Biochemist: The target is a DUF6221 family protein from Nocardia: MTIEEFIEARLAEDEQIAQAAAGAPWSAPMPPWVHVEAKAIAADKERLGHLGYVGTIDRDIDRTHVIRHDPAHVLRQCAALRTALKTGKTTKEIAAIWSDHSDYEPGWMTDTE

The starting antibody Fv, numbered sequentially along each chain, is: VH: EVQLQQSGAELVKPGASVKLSCTASGFSITEFFMHWVKQRPEKGLEWIGRINTFVNETKYDPKFQDKATITADTSSNTAYLQLSSLTSEDTAVYYCAGQYKRYIEYWGQGTTLTVSS VL: DIQMTQSPASLSASVGETVTITCRASGNIDNRLAWYQQKQGKSPQLLVYNANSLEDGVPSRFSGSGSGTQYSLKINSLQPEDFGSYYCQHTKTPLTTFGGGTKLEIK

Predicted complex (target, then binder):
Amino acid sequence: MTIEEFIEARLAEDEQIAQAAAGAPWSAPMPPWVHVEAKAIAADKERLGHLGYVGTIDRDIDRTHVIRHDPAHVLRQCAALRTALKTGKTTKEIAAIWSDHSDYEPGWMTDTE
Amino acid sequence: EVQLQQSGAELVKPGASVKLSCTASGFSITEFFMHWVKQRPEKGLEWIGRINTFVNETKYDPKFQDKATITADTSSNTAYLQLSSLTSEDTAVYYCAGQYKRYIEYWGQGTTLTVSS
Amino acid sequence: DIQMTQSPASLSASVGETVTITCRASGNIDNRLAWYQQKQGKSPQLLVYNANSLEDGVPSRFSGSGSGTQYSLKINSLQPEDFGSYYCQHTKTPLTTFGGGTKLEIK
């Protein structure tokens, strides 16, 4: 697997998950709950019609982290990473986002002579 | 040729600390994850942890979280394993091991640590 | 955490025999499994990666197989240099673990 194939697979997985997840924006107006805003539910009633909330998160700081990374945020981040990849200058740094993935190869940090 | 050369055998007293070293040649340690593995006499291999020097991140087996500290010095191409509050249970051979791809492809020769009163 | 259960712990066999060593993972590892050989007094060496791929220089009498949670290393026609210890390792997560090992002894 090349570094480019690895990154493409990781981006495609993140995009697929974000597209299937509850719509955005997410908010936490009443702890410990994380909610999908009503307009997002209304815009996709067929898929989201039964969803009252995403879940509960006890710690305020963890809940803040979660709502800052809702599906729309992830999709914007993936789009930005795809644009950065086109330069060819950041490929190995971008792959390192997924250095915990079992297909990651540390050897991709080798400089070309 | 890639080689991992480990420091020599250590004999230490209980309660002390020790710092073992592993120097790479033939490549930069920034090009792989450096793992540390423990093997007690007549026991199997136990993974201690590894360091990723690019994102400055270490991972540890929970059993070693409070026992081991893994560091690296890229300028000397050397990784280190520090073990604290030594007991007889720490008597073992310790291997450094390099992951270039998805598995451990390179192993050091091992360092024997003996903890004895 | 994913735990590896390796069997048997020890095995006696004669030169020329075929042996099989097994590893069971506590959860699906999707072929993220390696096999290592450790000869007495030496460091471990990678034999098999991705469950069934031989590392360069490993004789074809070695073969890996399995999927999901069940994996095997088969050694056909044992040679004198094959005696030693064998370990499996999963790499499905960053918290990798080894199997308990199999000591292969000459009968």

Structural biologist: All structures and binding outcomes here are computed predictions, not measurements.

Biochemist: Does heavy F33->T favour or disfavour binding?

Structural biologist: It strongly disfavours predicted binding. In CDR-H1, heavy F33 rests against target S99, Y104 and P106. With threonine, no reliable complex emerges; a small, polar side chain probably cannot cover that patch.

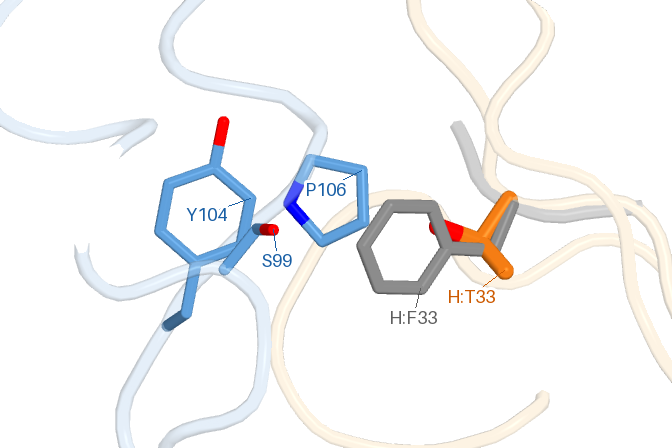
Heavy F33->T overlaid on the parent pose near target S99, Y104 and P106, with the old side chain gray, the new orange and target residues blue. Only one of the repeated predictions is pictured each time, with dashes for its possible hydrogen bonds; the text goes by what most predictions agree on, which may be fewer bonds.

Biochemist: What verdict would you give heavy E31->W?

Structural biologist: Very unfavourable, as modelled. Heavy E31, also in CDR-H1, makes a backbone-to-backbone hydrogen bond with target G107 and touches T110. The tryptophan variant has no dependable placement, so crowding by the bulky ring is only a guess.

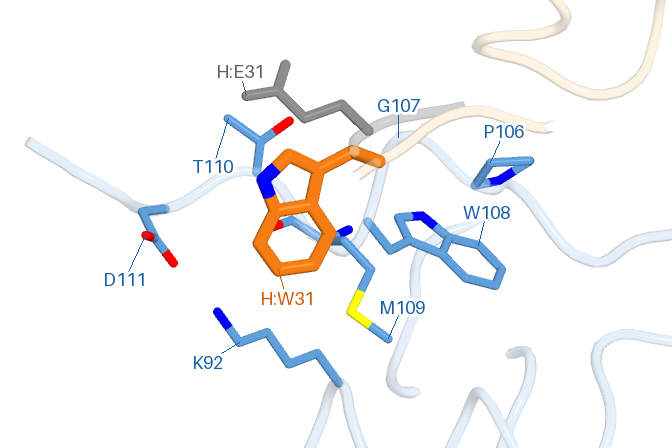
Heavy E31->W overlaid on the parent pose near target K92, G107 and T110.

Biochemist: Does heavy Y100->R improve binding, or is it a liability?

Structural biologist: It improves predicted binding and enters the parent sequence. In CDR-H3, both residues lie against target G107, bond to it through the backbone and hydrogen-bond to T110, so the contacts don't explain the gain. A positive charge may suit the target's acidic tail.

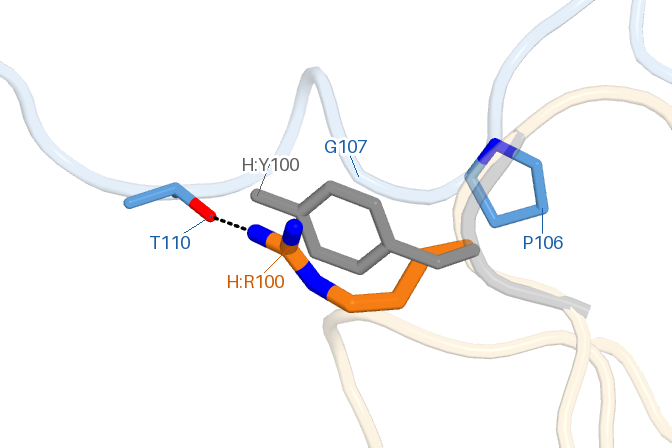
Heavy Y100->R with target P106, G107 and T110.

Biochemist: True or false: heavy F32->S would boost affinity.

Structural biologist: False; predicted affinity stays about level, and the parent sequence stands. Either side chain only grazes target P106, suggesting that this CDR-H1 ring contributes little.

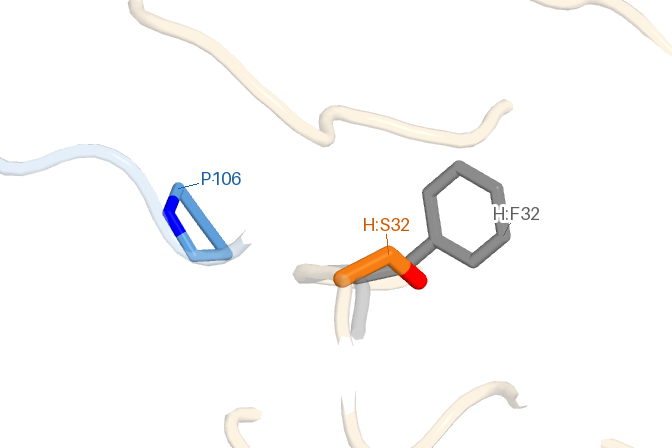
Heavy F32->S beside target P106.

Biochemist: I'm worried heavy E31->K might wreck binding. Should I be?

Structural biologist: Yes, binding is predicted to worsen. Lysine forms a salt bridge with target D111 and lies against M109 and T110, but gives up the glutamate's hydrogen bonds to G107 and T110. The new charge pair apparently cannot replace that anchoring.

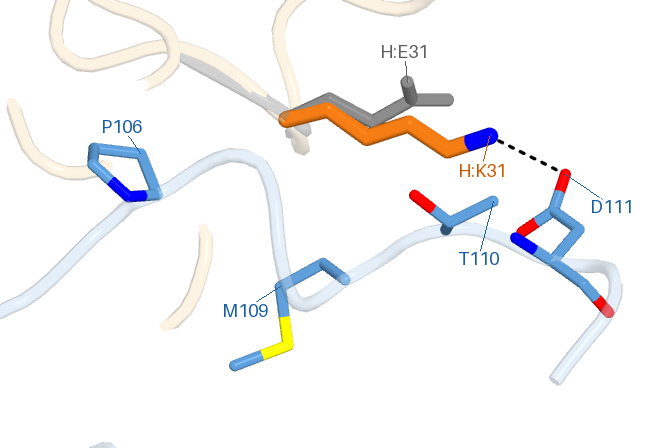
Heavy E31->K with target M109, T110 and D111.

Biochemist: Comment on heavy F33->I.

Structural biologist: It heavily disfavours binding in the prediction. Of the ring's target partners, S99, Y104 and P106, isoleucine keeps only P106, and heavy N52 loses its hydrogen bond to target S99. Hydrophobicity alone seems insufficient without a broad, flat face.

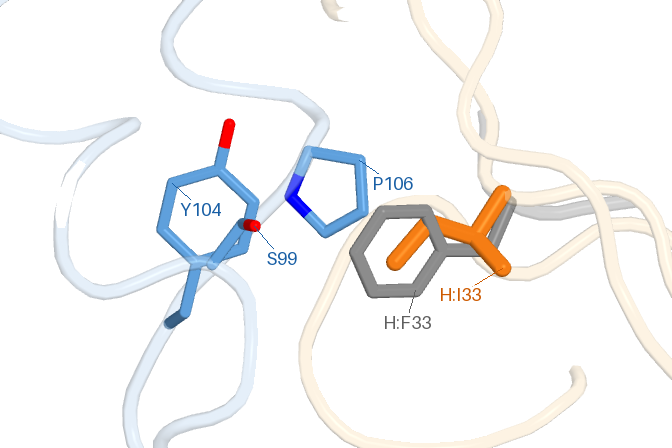
Heavy F33->I with target S99, Y104 and P106.

Biochemist: And your verdict on heavy E31->Q/F33->W?

Structural biologist: Unfavourable; computed binding falls sharply. Glutamine still touches target T110 but loses the hydrogen bonds to it and to G107. Tryptophan meets the same three residues as phenylalanine. With two replacements together, this step cannot apportion the blame.

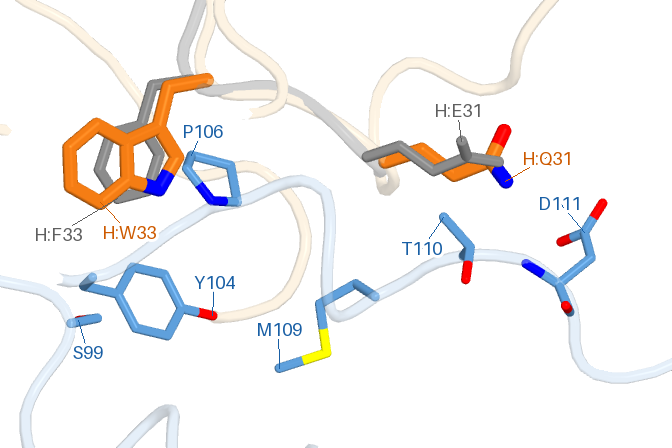
Heavy E31->Q/F33->W with target S99, Y104, P106 and T110.

Biochemist: Is heavy E31->D/F32->S an improvement or a liability?

Structural biologist: A predicted improvement, and both join the parent sequence. Aspartate keeps the backbone bond to target G107 and trades the T110 contacts for a salt bridge with K92, while serine just brushes P106. Heavy F54 shifts its contact from target M109 to K92, and heavy R102 picks up target E105. Serine alone was neutral, which points to the shorter acid, though aspartate is never seen without it.

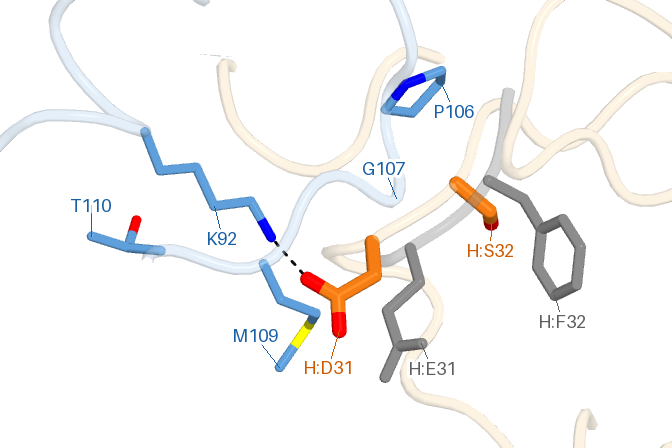
Heavy E31->D/F32->S with target K92, P106, G107 and T110.

Biochemist: True or false: heavy S32->K would raise affinity.

Structural biologist: False; expected affinity drops steeply. Serine hardly meets target P106, yet lysine leaves no credible bound arrangement. The contacts offer no explanation. Since phenylalanine fits here, charge is a likelier problem than size.

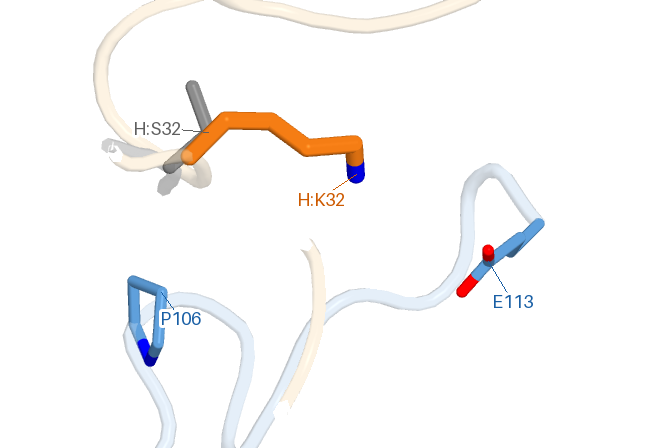
Heavy S32->K with target P106 and E113.

Biochemist: Should I worry about heavy S32->A?

Structural biologist: No, it seems to leave modelled binding alone, and serine stays. Alanine skims target P106 just as serine does, so the hydroxyl looks dispensable.

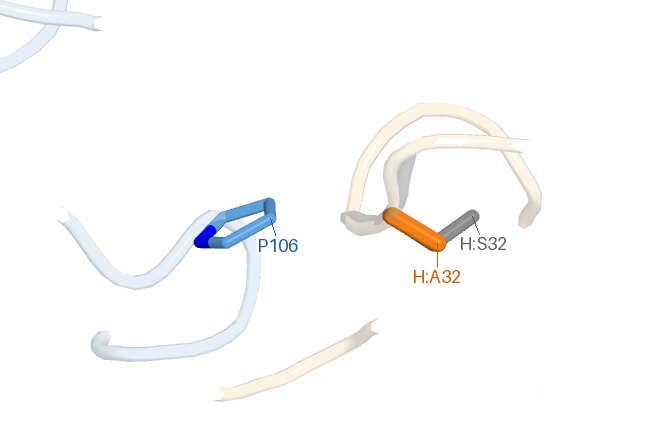
Heavy S32->A beside target P106.

Biochemist: Does heavy F54->Q favour or disfavour binding?

Structural biologist: It greatly disfavours predicted binding. This CDR-H2 ring lies on target helix residues K92, E93 and A96. Glutamine instead touches M109 and hydrogen-bonds to Y104 and the P106 backbone, while heavy D31 loses its salt bridge with target K92. Those polar bonds appear a poor exchange for covering the helix.

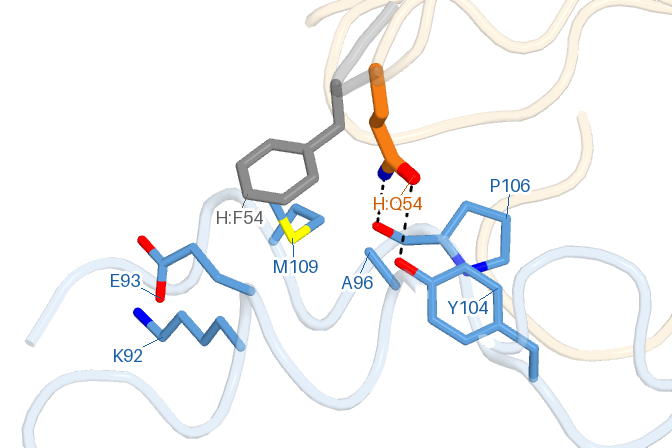
Heavy F54->Q with target K92, E93, A96, Y104, P106 and M109.

Biochemist: What is the verdict on heavy F33->W by itself?

Structural biologist: Unfavourable; modelled binding goes down. Phenylalanine now contacts target Y104 and P106. Tryptophan adds S99, but heavy R102 loses its packing against target E105. The larger ring may disturb the surrounding fit.

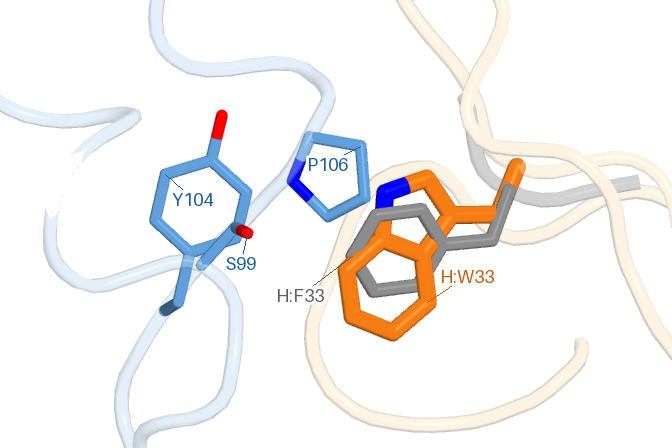
Heavy F33->W with target S99, Y104 and P106.

Biochemist: Does heavy F33->Y help, or is it a liability?

Structural biologist: It's a predicted liability. Tyrosine retains target Y104 and P106 and adds a hydrogen bond to the S99 backbone, so the contacts don't account for the decline. Perhaps burying the hydroxyl costs more than that bond returns.

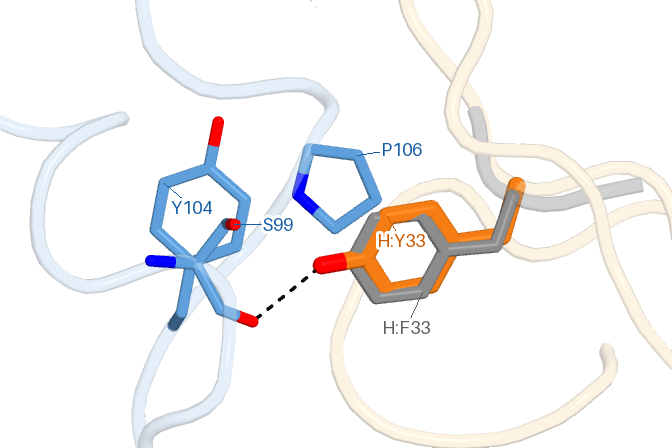
Heavy F33->Y with target S99, Y104 and P106.

Biochemist: True or false: heavy S32->P would strengthen binding.

Structural biologist: False; computed binding is far weaker. Serine's slight contact with target P106 gives way to a complex that cannot be placed with confidence. Proline restricts the backbone and lacks an amide hydrogen, so it may distort the loop carrying heavy D31 and F33.

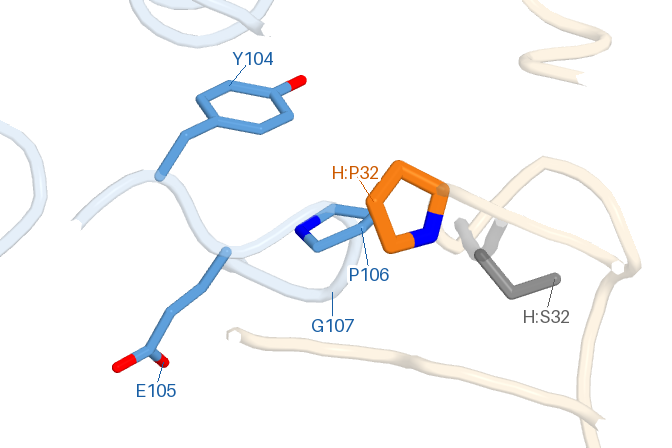
Heavy S32->P overlaid on the parent pose near target Y104, E105, P106 and G107.

Biochemist: Might heavy N52->H wreck binding?

Structural biologist: No, it is predicted to enhance it, and histidine is kept. This CDR-H2 position swaps a hydrogen bond to target S99 for packing against Y104, plausibly a good ring-to-ring fit. Framework residue heavy E1 also gains a backbone hydrogen bond with target E113, so the benefit may not be wholly local.

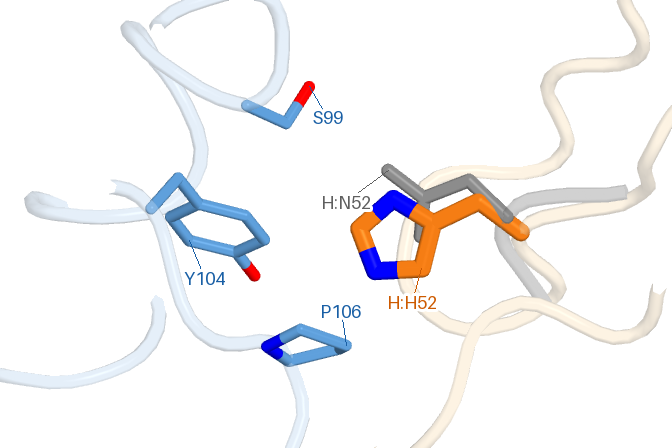
Heavy N52->H with target S99, Y104 and P106.

Biochemist: Which design comes out best overall?

Structural biologist: The one carrying heavy E31->D/F32->S/N52->H/Y100->R. Its predicted binding is far better than the starting design's, with a confidently modelled interface.

Its sequence is: VH: EVQLQQSGAELVKPGASVKLSCTASGFSITDSFMHWVKQRPEKGLEWIGRIHTFVNETKYDPKFQDKATITADTSSNTAYLQLSSLTSEDTAVYYCAGQRKRYIEYWGQGTTLTVSS VL: DIQMTQSPASLSASVGETVTITCRASGNIDNRLAWYQQKQGKSPQLLVYNANSLEDGVPSRFSGSGSGTQYSLKINSLQPEDFGSYYCQHTKTPLTTFGGGTKLEIK

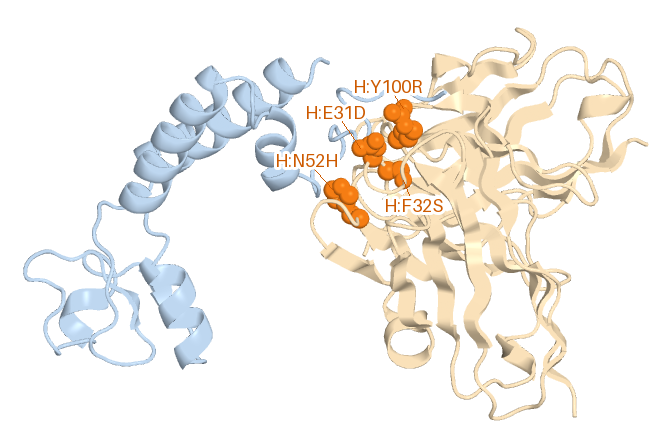
The whole final complex, target pale blue and binder pale orange, with side chains that differ from the start as orange spheres.

Biochemist: What does this target want from a binder?

Structural biologist: The predictions favour rings against its helix and adjoining loop: phenylalanine at heavy 33 on target Y104 and P106, histidine at heavy 52 on Y104, and phenylalanine at heavy 54 on K92, E93 and A96. They also favour aspartate at heavy 31, pairing with target K92, and arginine at heavy 100, reaching T110 and T112. Both hold target G107 through the backbone.

Positive side chains meet the acidic loop, though none of these is varied: heavy R50 and K59 pair with target D100, heavy R102 with E105, and light R32 with D103.

The predictions argue against tryptophan or lysine at heavy 31, lysine or proline at the otherwise tolerant heavy 32, glutamine at heavy 54, and either shrinking or enlarging heavy F33. An extra hydrogen bond or salt bridge does not by itself mean better predicted binding.